# Substitutions in a minibinder against bacterial methylenetetrahydrofolate reductase

The binder covers an exposed strand edge on bacterial methylenetetrahydrofolate reductase, with an aromatic patch on one side and a helical face on the other. It pairs one of its own strands with that edge and rests a helix on either side.

Target: AAGMSYFITQPVYSKEKIKEVYEATKHLDIPLFIGIMPIASYNNSLFLHNEVPGIKMSEDVLNQFKAVKDDKEKTKELSLRLSKELIDTVHEYFNGLYLITPFQRIDYSLELAAYSKAITQNKEAIS

Starting 70-residue binder: PREERRRLFRRLARALRERFDPEELENWRRELRAALPPPELEHPGLIIRWRRGRIRIAAVSPDGEVYDDA

The predicted pose of the binder on its target:
């Protein structure tokens, strides 16, 4: 009972990375949670891209945040939309998430958890 | 620092109890480990897992501390 370890990944920022992790780990019988941390701003996206080892943003993602950098509401909408797209892919390949709460943004984490709940309950439901 | 992370953890745990049904919540007491090199982004968060229509959600802190929820 004691001593079992659970594993999380660094935050992922592309569907391709999620699939890469799946291919690298699918043969292991381990409890793995895929890390998701919503991007908080254009400056945050640049920090993640340039300064955090192992994390790169696509040019498309950087450009989308750049385009809305002066609009807090649109930045939040973009952040949640991209995170939900990643969560869709995580639900295709894995059975777990680790949602990191950036900069005290509890509302982001709750909305994304509710989104994952909706997927869990309604994968084949009429939209 | 560490005190700010403790406050965030407690806010997450409280918010979960307000937002989700009790059968969807769990207390997480097992140690988490990074499967890839640990990032400098270790912060409190939510562990979410699902199986056959059921979801389970817990607030966790990567530093391994368990705090009383308020």

The structures and binding effects here are all computed, so read them as predictions. Each variant is built on the incumbent, the best design so far, and its substitutions carry forward only if it takes over. Residues belong to the binder unless labeled as the target's.

## L8T, A35N, I48V

In the first helix, L8 touches target T101, Q104 and I106. A35 grazes target I8, while strand residue I48 meets target L99 and A113.

Here's what the trio does: it raises predicted affinity, giving a new incumbent. T8 and E4 now hydrogen-bond to the target's Q104 backbone, N35 reaches target A2, and V48 preserves strand pairing. The added polar contacts may help, though no substitution is isolated.

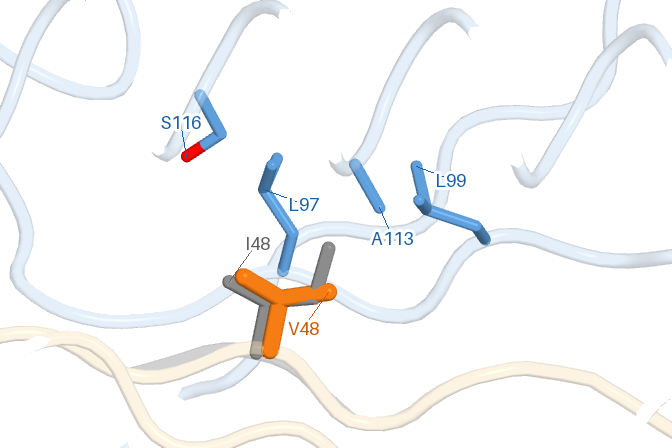
I48V beside target L97, L99 and A113, with the old side chain gray, the new one orange and target residues blue. Here and below, any dashes link polar atoms that lie close in one sampled model; the text goes by what most predictions agree on, which may be fewer bonds.

## P37V, L46F, W50S, R52F

W50 nestles among target V90, H91, F94 and T120. P37's backbone bonds to target Y6, L46 contacts target L99 and S109, and R52 brushes target E124.

Carrying these substitutions, the binder is expected to attach far less firmly. No reliable pose emerges, but losing the large tryptophan ring is a plausible cause.

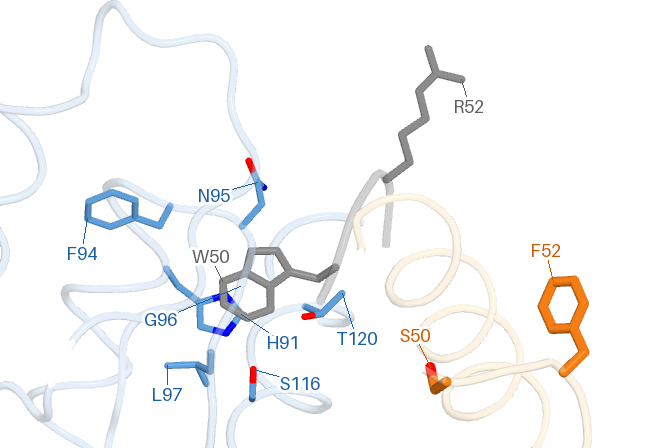
W50S and R52F overlaid on the incumbent's pose, near target H91, F94 and T120.

## E24V, I47V, R49G, G53A

E24, in the second helix, forms a salt bridge with target K117. Strand residues I47 and R49 share target F33, and G53 skims target T120 and E124.

The computed verdict is strongly detrimental. A53 reaches target E124, but the salt bridge disappears, V47 loses target I8, and G49 leaves target F33. Thinner packing and lost charge pairing probably both matter.

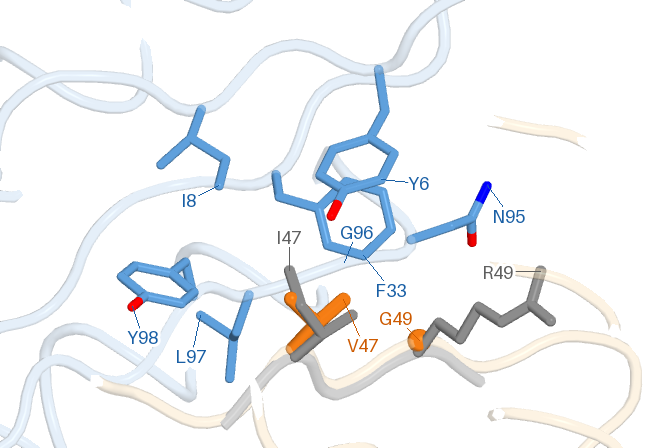
I47V and R49G near target I8, F33 and Y98.

## R11S, A15L, P39V, G45I

R11 hydrogen-bonds to target Q104, A15 touches target L110, P39 rests on target I8, and G45's backbone bonds to target Y98.

This set sharply lowers modeled affinity. L15 keeps its partner and I45 finds target I100, but both hydrogen bonds go and V39 disengages. Extra hydrophobic contact apparently cannot compensate.

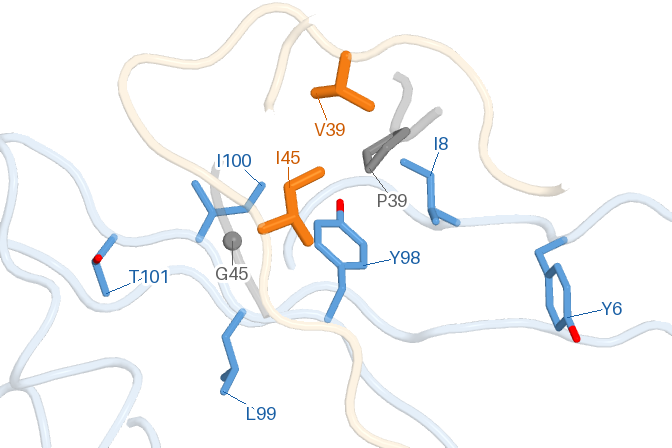
G45I and P39V near target I8, Y98 and I100.

## R11H, L46V, I55Y

R11 bonds to target Q104, L46 lies against target L99 and S109, and second-strand I55 meets target S116 and K117.

With these changes, the binder is predicted to hold less firmly. Y55 adds a hydrogen bond to the target's A113 backbone, but H11 loses target Q104 and V46 loses target S109, suggesting that reach matters.

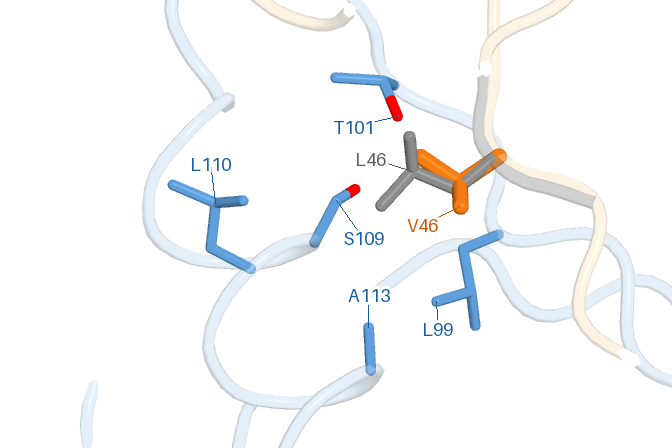
L46V beside target L99 and S109.

## E24I, P37A, P44H, R49Q

E24 pairs with target K117, and R49 leans on target F33. Loop prolines P37 and P44 make backbone hydrogen bonds to target Y6 and T101, respectively.

The predicted verdict is very unfavorable. Placement is uncertain, although removing the prolines may loosen the loop, and isoleucine cannot form a salt bridge.

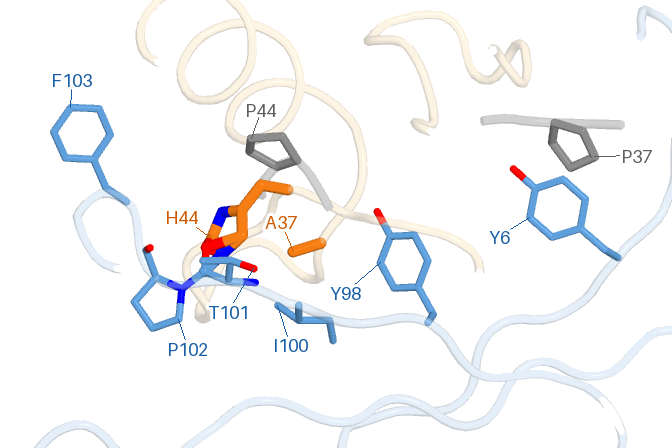
P44H and P37A near target Y6 and T101.

## L12I, L16M, L46Q

L12 sits against target T101 and I106, L16 grazes target L110, and L46 contacts target L99 and S109.

Together these cut predicted affinity steeply. The new contacts are unresolved, but polar glutamine may be a poor neighbor for target L99.

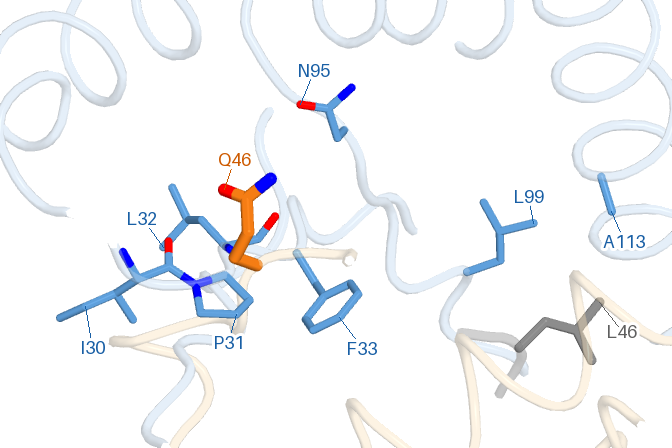
L46Q overlaid on the incumbent's pose, with target F33, L99 and A113.

## L36V, P44V, L46Y, R54F

Loop residue L36 covers target M4, S5 and Y6. P44 and L46 pair with the target backbone at T101 and L99, while R54 brushes target T120.

This binder is expected to attach much more weakly. It has no dependable pose; tyrosine might crowd the paired strands.

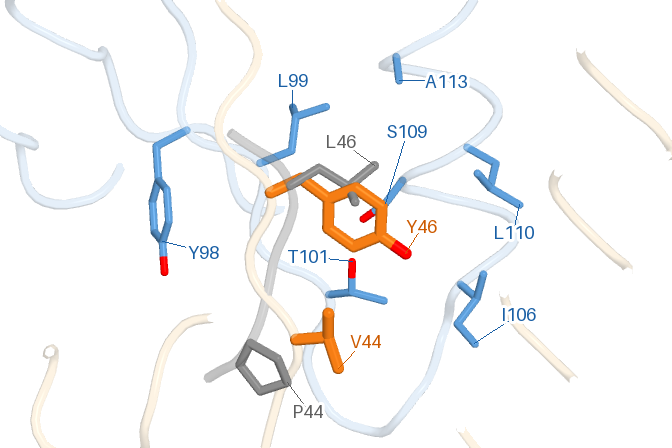
L46Y and P44V near target L99, T101 and S109.

## L12F, A15I, L16F, G45M

L12 touches target T101 and I106, A15 and L16 face target L110, and G45 bonds to target Y98.

The modeled verdict is a heavy loss. No trustworthy placement explains it, but every side chain grows, so overpacking is possible.

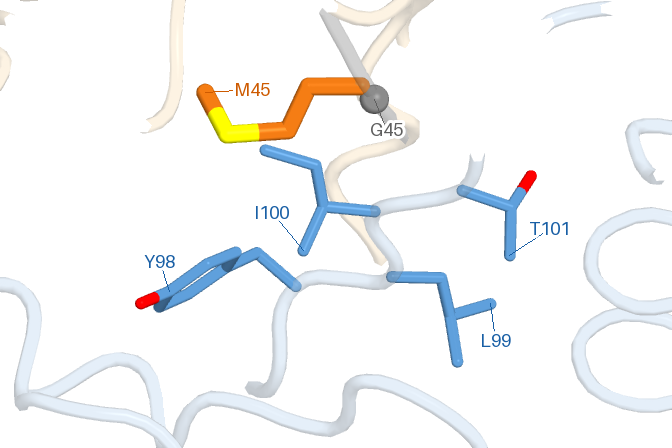
G45M beside target Y98, L99 and I100.

## L12F, E24V, R54L

L12 meets target T101 and I106, E24 bridges to target K117, and R54 skims target T120.

Here's the effect: computed affinity falls a long way. F12 trades target T101 for S109, L54 remains peripheral, and E4 and R7 lose contacts with the target's F103–Q104 loop. A shifted first helix may compound the missing salt bridge.

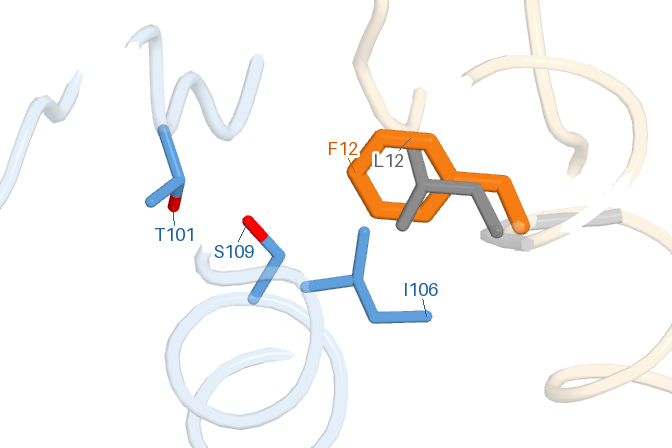
L12F beside target T101, I106 and S109.

## F20A, P37G, V48L, V60G

F20 covers target A113, A114 and K117, and P37 bonds to target Y6. V48 and V60 touch target L99 and Y98, respectively.

Carrying these, the binder is predicted to grip far less firmly. L48 adds packing against target L97 and A113, but the three shortened residues largely let go, which likely outweighs that gain.

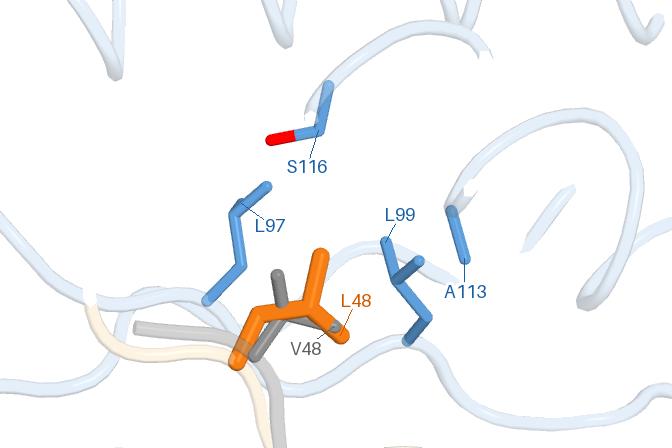
V48L beside target L97, L99 and A113.

## L12R, N35H, L36Y

L12 rests on target T101 and I106, N35 on target A2, and L36 on target M4 through Y6.

The computed verdict is severely detrimental. The bound arrangement is unclear, though a charge beside hydrophobic target I106 could be costly.

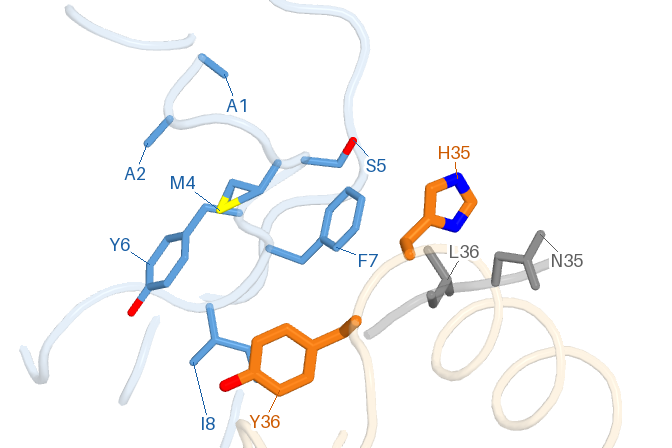
L36Y and N35H near target A2, M4 and Y6.

## R19K, E24K, N35I, L41F

R19 grazes the target helix around L110, E24 pairs with target K117, N35 touches target A2, and loop residue L41 meets target Y98.

This combination greatly reduces predicted affinity. K19 settles on target L110 and F41 adds target I8, while I35 leaves target A2. K24 loses the salt bridge and may repel target K117.

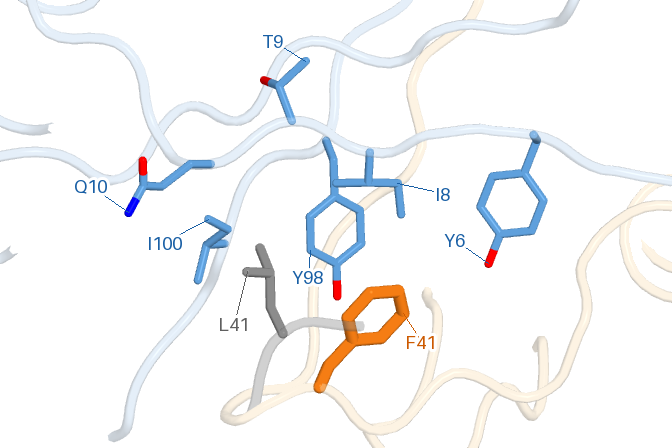
L41F beside target I8 and Y98.

## E24Y, L36R, P39D

E24 engages target K117, L36 covers target M4 through Y6, and P39 contacts target I8.

Expect much weaker attachment from this variant. Y24 and D39 make no stable contact, and R36 only brushes target S5 and Y6. Charged residues probably suit this largely nonpolar patch poorly.

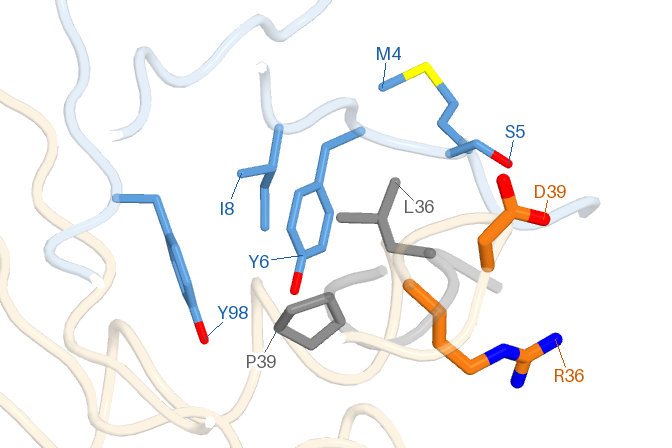
L36R and P39D near target M4, Y6 and I8.

## R7K, L12F, L46Y, V48K

R7 touches target Q104, L12 meets target T101 and I106, and L46 and V48 share target L99.

The predicted verdict is a large setback. With no credible pose, aromatic crowding and a buried lysine are only possible explanations.

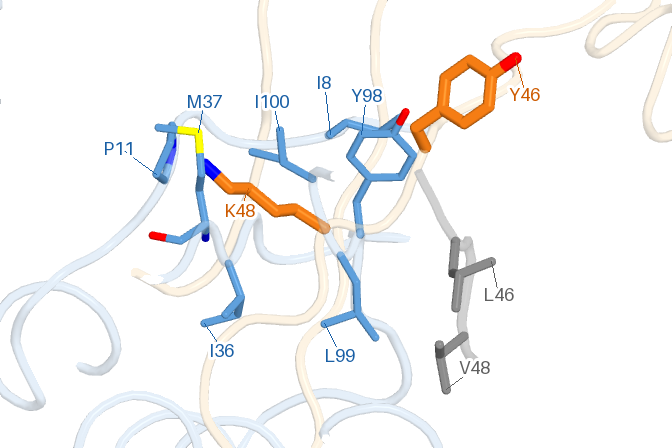
L46Y and V48K overlaid on the incumbent's pose, with target Y98, L99 and I100.

## W28M, L36F, I47F, I55L

W28 touches target Y6, and L36 covers target M4 through Y6. I47 meets target I8, F33 and Y98, while I55 lies on target S116 and K117.

Here's what these do: they raise predicted affinity, and the variant becomes the incumbent. M28 contacts target F33, while F36 extends to target P31 and F33 and bonds through its backbone to target Y6. F47 and L55 keep their partners. The group plausibly fits the aromatic patch better, though credit cannot be divided.

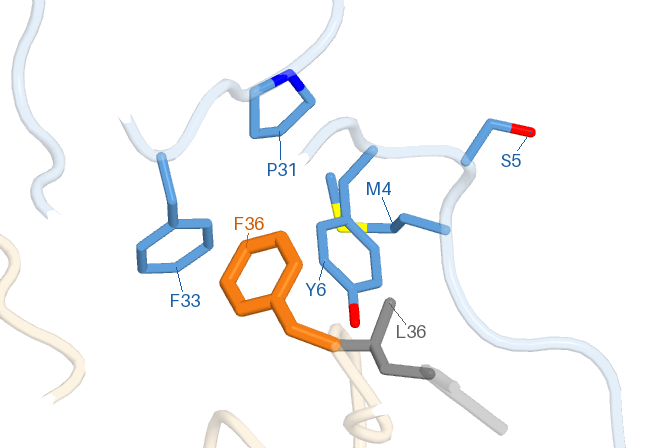
L36F among target M4, Y6, P31 and F33.

## What the target wants

The best design carries L8T, W28M, A35N, L36F, I47F, I48V and I55L. It is predicted to bind far better than the start, with a confidently modeled interface.

Final binder: PREERRRTFRRLARALRERFDPEELENMRRELRANFPPPELEHPGLFVRWRRGRLRIAAVSPDGEVYDDA

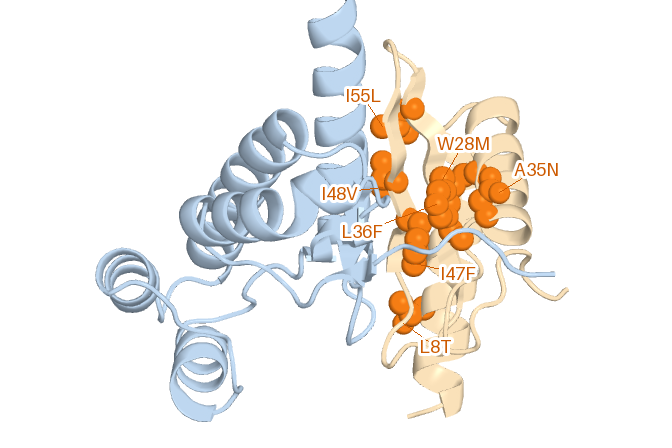
The final complex, with the target pale blue, the binder pale orange and changed side chains as orange spheres.

Substitutions always came in groups, so preferences at single positions are inferences. The predictions favor backbone pairing along target N95 to T101, supported by leucine at binder position 46, a compact hydrophobic residue at 48 and tryptophan at 50. Over the aromatic patch, they favor M28, F36 and F47 together, with the loop prolines and G45 retained.

On the helical side, they favor leucine at 12, phenylalanine at 20, an acid at 24 facing target K117, and hydrogen bonds from positions 4, 8 and 11 to target Q104. They disfavor combinations that put aromatic rings at 12 or 46, place charges against hydrophobic surfaces, or break the salt bridge.